# Nanobody interface with a Parabacteroides DUF4248 protein

The nanobody covers a mostly helical surface of a DUF4248 domain-containing protein from Parabacteroides, where lysine, arginine and glutamate side chains lie beside a small nonpolar patch and a loop.

Target sequence: MKIQTYSTKELAMMYFDSEPSSSTRQLKSWIERNKELKIKLIANGYSNRQRIWTPKQVELLFHYLGEP

Starting nanobody: QVQLVESGGGLVQPGGSLRLSCAASGFSSLTDYTIILGWFRQAPGQGLEAVAAIDYDDPRSYYADSVKGRFTISRDNSKNTLYLQMNSLRAEDTAVYYCAAYVTALDDYDDSDFYWGQGTLVTVSS

Predicted complex (target, then binder):
């Protein structure tokens, strides 16, 4: 997977085979259960209800959650 | 009610040091929440930049690349206080620094929100 800008829906649908809203909730759950990932995302500008993910944030997701 | 109050900002010469404090209150009512504490800054004419973060219950911390090796985030749970030790300060560190808390309910991850302090100004100038 390329490290680039993605929307929240794009990332969620890459990780999960569910409806868009359900996949987004599942992605949020995975992030919230991984404290190291959550801390690093927050330090890199992560916000509640984030819609667009920067390449750095995407790099962090792929490192901690594995590539989809 | 979560409240965050920053202090310790001021004028300092390049190469100097400064320690910011953030008094946090209202966390005792959040027994079923996770809490991440952090420092953010905004330089004149720039967007908000995340500087450092630390978990409330876990000593692990994170730093932006621009401050790594110069700044240290820490907390004292007995005083409910978050600190940012800033060493080897540079002119580009000039900014308003904000203390923030990211609070998430354990039983509903969509129940999350940021709480912000009012900011404290740090000026690094000759």
């Amino acid at each position: 997977m390329k490290i680039q800008t993605y929307s929240t829906k794009e990332l969620a649908m890459m990780y999960f085979d569910s409806e868009p809203s359900s996949s987004t909730r599942q992605l949020k759950s995975w992030i919230e259960r991984n404290k190291e990932l959550k801390i690093k995302l927050i330090a890199n500008g992560y916000s509640n209800r984030q819609r667009i993910w920067t390449p750095k944030q995407v790099e962090l997701l792929f490192h901690y959650l594995g590539e989809p | 009610q979560v409240q965050l109050v920053e202090s310790g900002g001021g004028l300092v010469q390049p190469g100097g040091s400064l320690r910011l404090s953030c008094a946090a209150s209202g966390f005792s009512s959040l027994t079923d929440y996770t809490i991440i504490l952090g420092w953010f800054r905004q330089a004149p004419g720039q967007g908000l930049e995340a500087v450092a973060a630390i978990d409330y219950d876990d000593p692990r911390s994170y730093y932006a690349d621009s401050v790594k090796g110069r700044f240290t985030i820490s907390r004292d749970n007995s005083k409910n206080t978050l600190y940012l030790q800033m060493n080897s300060l540079r002119a580009e560190d000039t900014a308003v620094y904000y203390c923030a808390a990211y609070v998430t309910a354990l039983d509903d991850y969509d129940d999350s929100d940021f709480y912000w302090g009012q900011g404290t100004l740090v000026t690094v100038s000759s």

All structures and binding outcomes here are computed, not measured. Each design is compared with its parent, the best sequence so far. Numbering is sequential along each chain and follows no antibody scheme.

## CDR2 and CDR3 along the target helices

The first design carries D57I in CDR2, where Asp57 has no stable contact with the target. The prediction is a tighter binder than the parent. Ile57 makes no lasting contact either, and binder Tyr109 loses touch with target Lys28, so the contacts do not explain the gain. D57I is carried forward.

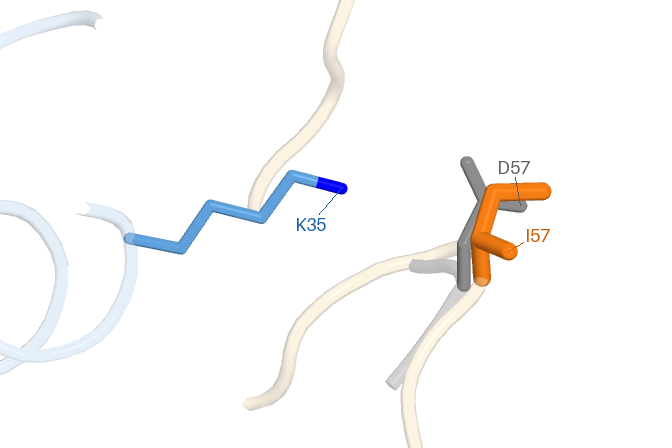
D57I near target Lys35, with the old side chain gray, the new one orange and target residues blue. The close-ups each come from a single predicted structure, whose polar contacts are dashed; the text follows the consensus of the predictions, so the two can differ.

Y109P replaces a CDR3 tyrosine that lies against target Ser29, Glu32 and Arg33. Under this mutation, predicted binding is far worse. No reliable placement of the binder emerges, so there are no new contacts to interpret. The parent stays.

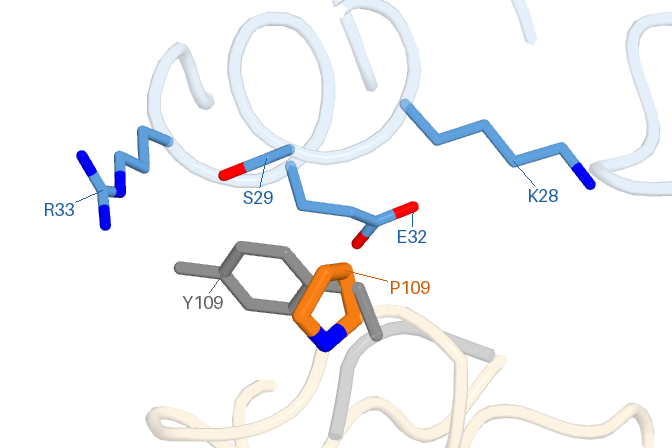
Y109P with target Lys28, Ser29, Glu32 and Arg33.

R60L changes a CDR2 arginine that only grazes target Lys35, Glu36 and Ile39. With it in place, modelled binding is stronger than the parent's. Leu60 settles against those same residues, probably because a compact nonpolar side chain suits the isoleucine and the carbon stems of its charged neighbors. R60L is kept.

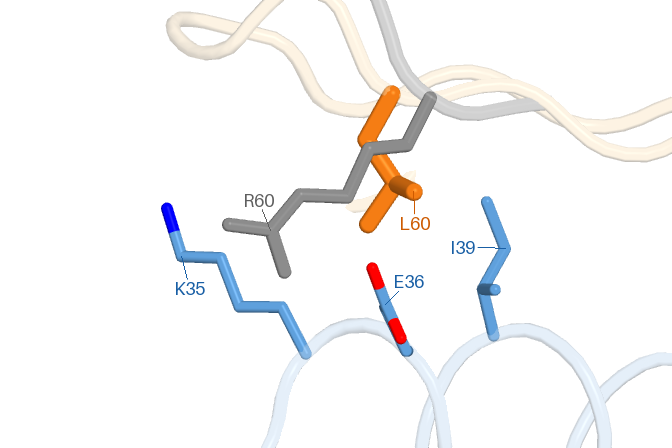
R60L with target Lys35, Glu36 and Ile39.

Y109P is next made on this parent, whose Tyr109 contacts target Lys28, Ser29, Glu32 and Arg33 and hydrogen bonds to Arg33. The binder is predicted to be much looser. Pro109 touches target Lys28 and bonds through its backbone to Asn48, while binder Tyr102 and Ser112 lose their original bonds to Glu32 and to Lys28 and Asn48, respectively. The rearranged loop apparently fails to make up for the missing ring, and the mutation is dropped.

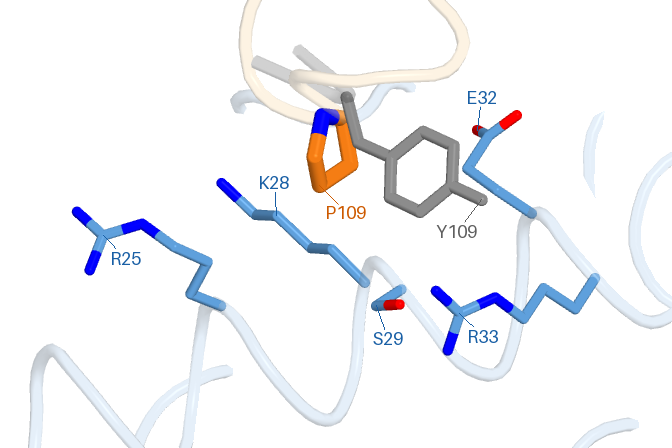
Y109P with target Arg25, Lys28, Ser29, Glu32 and Arg33.

Y102H alters a CDR3 tyrosine that hydrogen bonds to target Lys28 and Glu32 and rests against Glu32, Lys38 and Ile42. Under Y102H, computed binding is far worse. His102 retains only Ile42, and binder Thr104 also loses its bond to Glu32. Histidine is probably too short to span the nonpolar patch and the charged residues. Tyr102 stays.

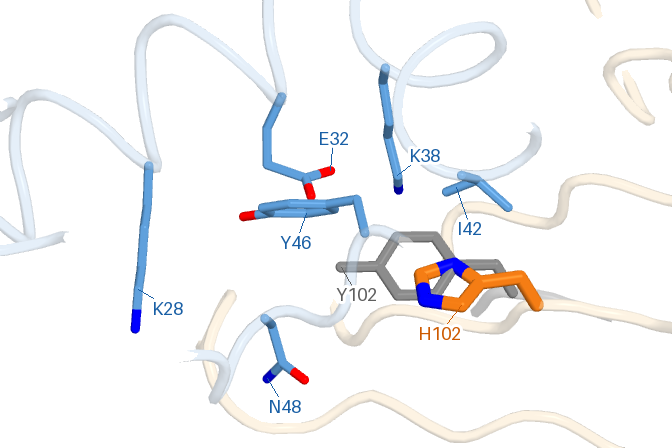
Y102H with target Lys28, Glu32, Lys38 and Ile42.

S28G/Y109P/D110M changes CDR1 and CDR3 together. Binder Ser28 has no lasting contact, Tyr109 covers target Lys28, Ser29, Glu32 and Arg33, and the backbone of binder Asp110 bonds to target Asn48. With these mutations in place, predicted binding is stronger than the parent's.

Gly28 makes no stable contact. Pro109 fits against target Lys28, Ser29 and Glu32, with a backbone hydrogen bond to Lys28. Met110 lies along target Arg25 and Lys28, and binder Asp108 gains a salt bridge to Arg25. The accompanying changes may let the proline-containing loop seat differently, but this design alone cannot divide the credit. All three are carried forward.

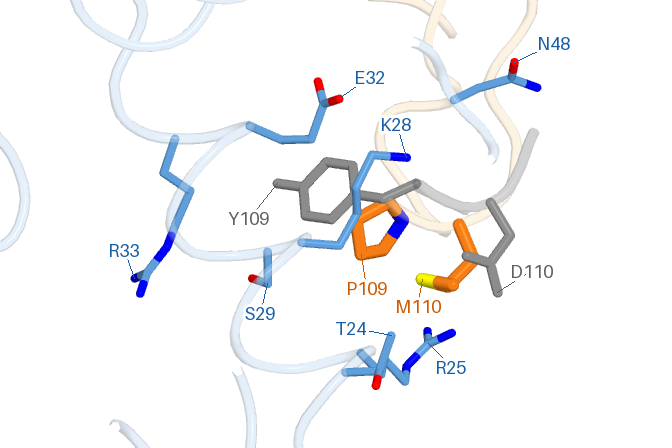
Y109P/D110M with target Arg25, Lys28, Ser29, Glu32, Arg33 and Asn48.

## Around target Lys35 and the nonpolar patch

In Y62Q/Y102H/S112T, the outgoing Tyr62 touches target Ile39 and Ala43. Binder Tyr102 bonds to target Glu32 and contacts Lys38, Ile42 and Asn48, while binder Ser112 bonds to target Lys28 and Asn48. The expected result is a much looser binder.

Gln62 adds a hydrogen bond to target Lys40, but His102 lacks the Glu32 bond and Thr112 the Asn48 bond. The salt bridge to target Arg25 also disappears. Y102H is a plausible cause given its earlier result, though the others may contribute. None is kept.

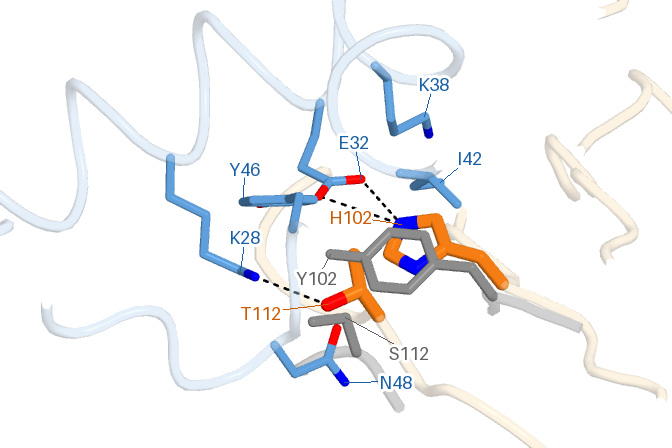
Y102H/S112T with target Lys28, Glu32, Lys38, Ile42 and Asn48.

I57D restores the starting residue where Ile57 has no persistent target contact. Under this reversal, predicted binding is essentially unaffected. Asp57 finds no partner either, suggesting that the earlier benefit of isoleucine depends on the surrounding sequence. The parent retains Ile57.

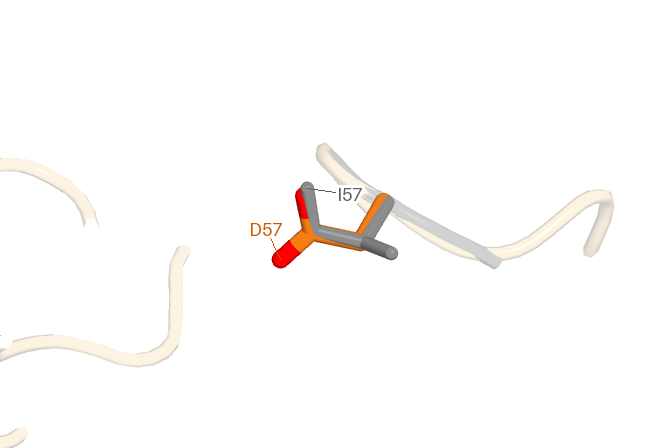
I57D, with no target residue close enough to be drawn.

D55W replaces a CDR2 aspartate that sits against target Lys35 and forms a salt bridge with it. With tryptophan in place, modelled binding is weaker than the parent's. Trp55 contacts target Lys35, Lys38 and Ile39 and bonds to the Lys35 backbone, but binder Leu60 loses target Ile39 and binder Ile36 loses target Ile42. The bulky ring probably disturbs its neighbors as well as removing a charge pair. Asp55 stays.

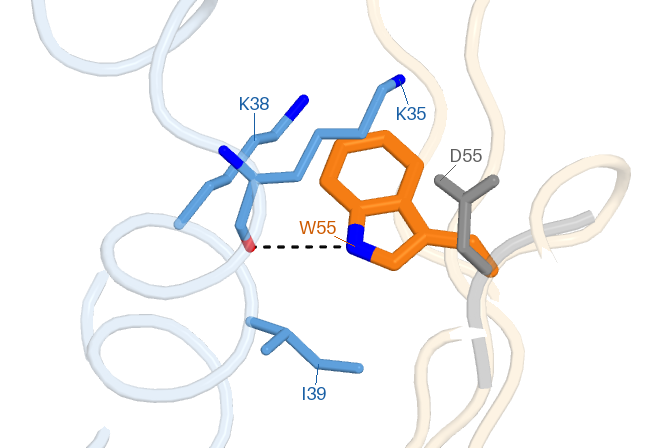
D55W with target Lys35, Lys38 and Ile39.

## From target Arg25 across to Ile42

M110D reverts the methionine lying along target Arg25 and Lys28. The binder is predicted to be far looser than the parent. Asp110 forms salt bridges with both residues, yet the hydrogen bonds from binder Pro109 to target Lys28 and from binder Tyr102 to target Glu32 vanish. This isolates Met110 as important in the proline-containing loop, perhaps because its packing positions CDR3 better than charge pairing does. Met110 stays.

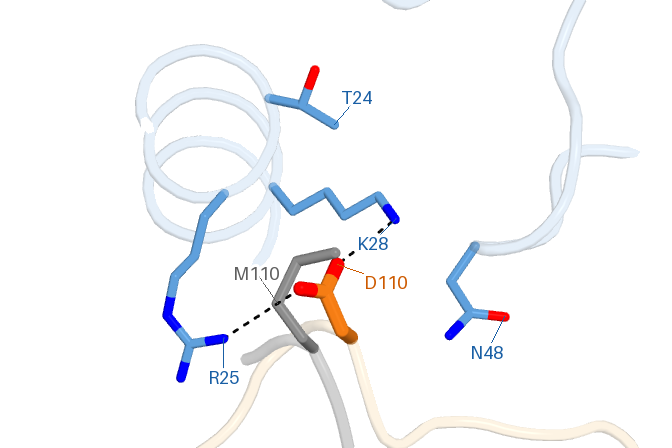
M110D with target Thr24, Arg25, Lys28 and Asn48.

D55E/L60N/Y102F alters the aspartate paired with target Lys35, the leucine against Lys35, Glu36 and Ile39, and the tyrosine spanning Glu32, Lys38, Ile42 and Asn48. Under this combination, computed binding is far worse. Glu55 merely brushes Lys35, Asn60 has no lasting contact, and Phe102 keeps only Ile42. A longer acid, a polar replacement for leucine and a missing hydroxyl could each contribute. The design is discarded.

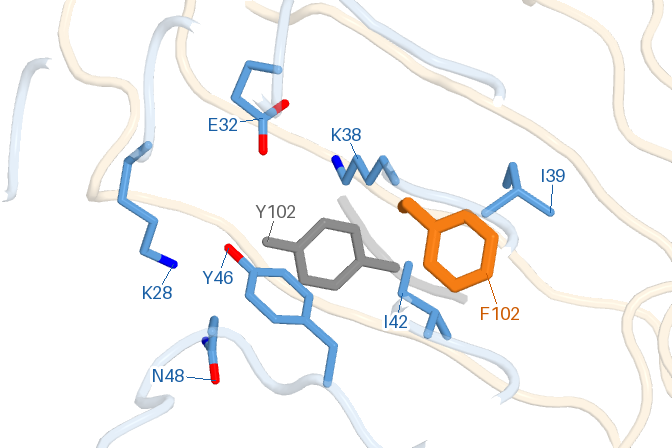
Y102F with target Glu32, Lys38, Ile42 and Asn48.

D108Q neutralizes the aspartate paired with target Arg25. With glutamine in place, predicted binding is much weaker than the parent's. Gln108 has no stable partner, and binder Pro109 loses its hold on target Lys28, which suggests that the salt bridge anchors this stretch of CDR3. Asp108 stays.

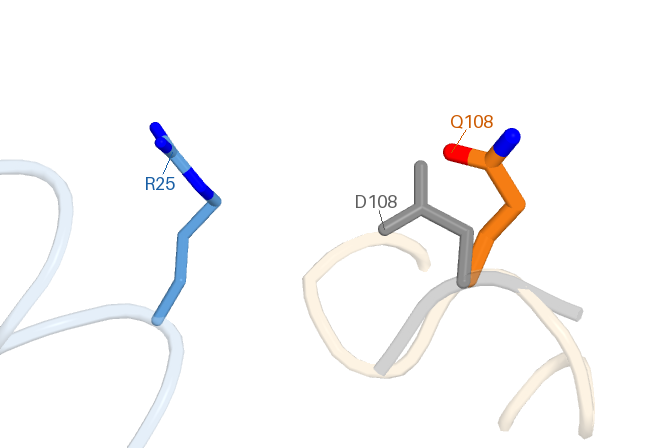
D108Q with target Arg25.

Y102E puts an acid where tyrosine bonds to target Glu32 and touches Lys38, Ile42 and Asn48. The prediction is a looser binder. Glu102 keeps Ile42 and forms a salt bridge with Lys38, but sits near the like charge of Glu32, which loses its bond to binder Thr104. The new charge pair probably offsets these costs only in part. The parent is unchanged.

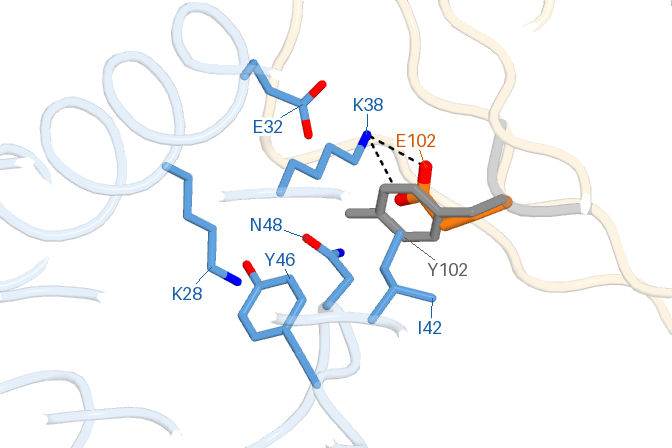
Y102E with target Glu32, Lys38, Ile42 and Asn48.

F114L shrinks a CDR3 side chain that rests on target Ile42. Under F114L, modelled binding is far worse. Leu114 makes no lasting contact, and binder Tyr102 loses its bond to target Glu32. The phenyl ring may both reach the patch and support the neighboring tyrosine. Phe114 stays.

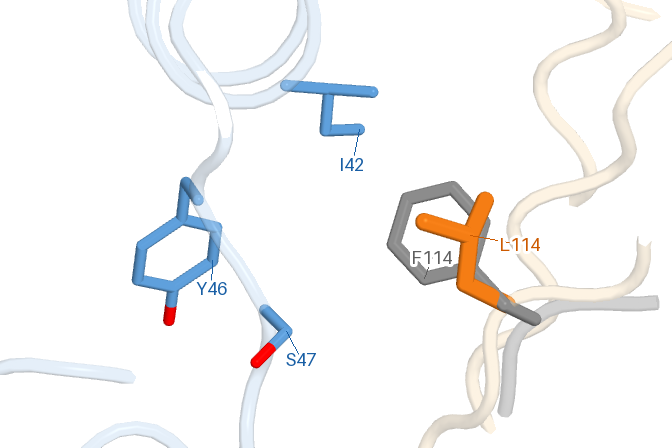
F114L with target Ile42, Tyr46 and Ser47.

T104Y enlarges a threonine that touches and hydrogen bonds to target Glu32. With tyrosine in place, binding is expected to be much weaker than the parent's. The modelled complex is too uncertain to show contacts, so crowding by the ring is only a possible explanation. Thr104 stays.

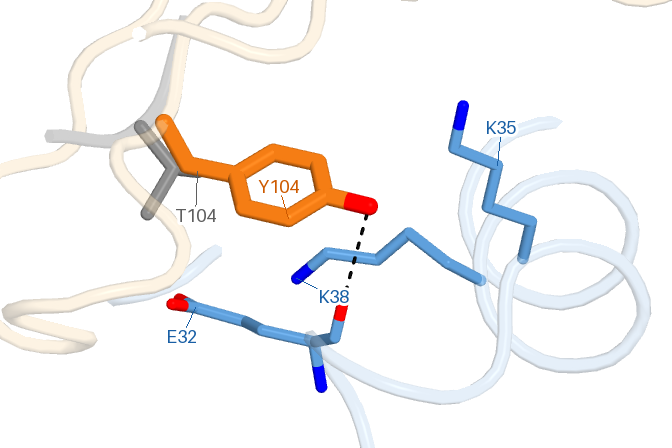
T104Y with target Glu32, Lys35 and Lys38.

S61T/Y102D/M110D changes a serine that skims target Ile39, the tyrosine across Glu32, Lys38, Ile42 and Asn48, and the methionine on Arg25 and Lys28. The binder is predicted to be looser than the parent.

Thr61 still only skims Ile39. Asp102 pairs with target Lys38 and touches Ile42, and Asp110 pairs with target Arg25 and Lys28. The hydrogen bonds to target Glu32 are lost, as is the one from binder Pro109 to Lys28. New salt bridges again seem insufficient compensation, although the mutations' shares cannot be separated. None is kept.

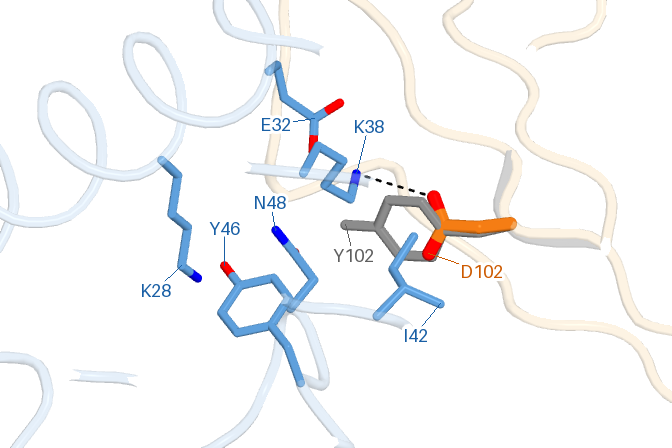
Y102D with target Glu32, Lys38, Ile42 and Asn48.

## The whole interface

The best design is S28G/D57I/R60L/Y109P/D110M. It is predicted to bind far better than the starting nanobody, with moderate confidence in the modelled interface.

Final sequence: QVQLVESGGGLVQPGGSLRLSCAASGFGSLTDYTIILGWFRQAPGQGLEAVAAIDYIDPLSYYADSVKGRFTISRDNSKNTLYLQMNSLRAEDTAVYYCAAYVTALDDPMDSDFYWGQGTLVTVSS

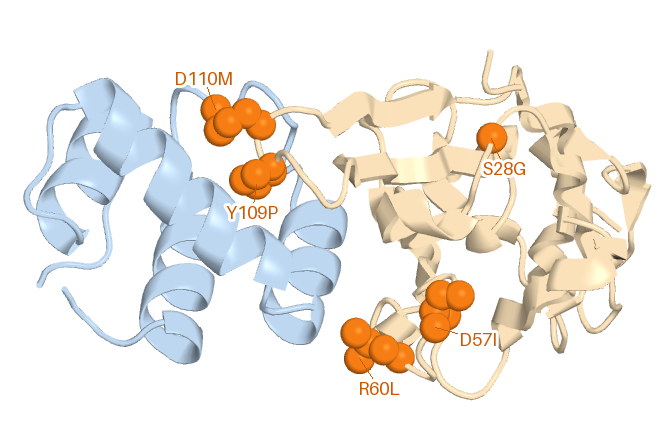
The final complex, with the target pale blue, the binder pale orange and side chains that differ from the start as orange spheres.

In CDR3, the predictions favor a tyrosine at 102 that links target Glu32 to Lys38 and Ile42, a small hydrogen-bonding threonine at 104, and an aromatic ring at 114 against Ile42. Facing target Arg25 and Lys28, they favor an aspartate at 108 and a flexible nonpolar methionine at 110. Proline at 109 is favored only in designs that also carry Met110.

In CDR2, they favor a short acid at 55 for target Lys35 and a nonpolar leucine at 60 beside target Ile39. Binder positions 28 and 57 have no clear contact role.

The predictions argue against bulky rings at binder positions 55 and 104, smaller replacements at 102 and 114, and a neutral residue at 108. They also disfavor acids at 102 and 110, where salt bridges to the target's basic residues come at the expense of packing and hydrogen bonds.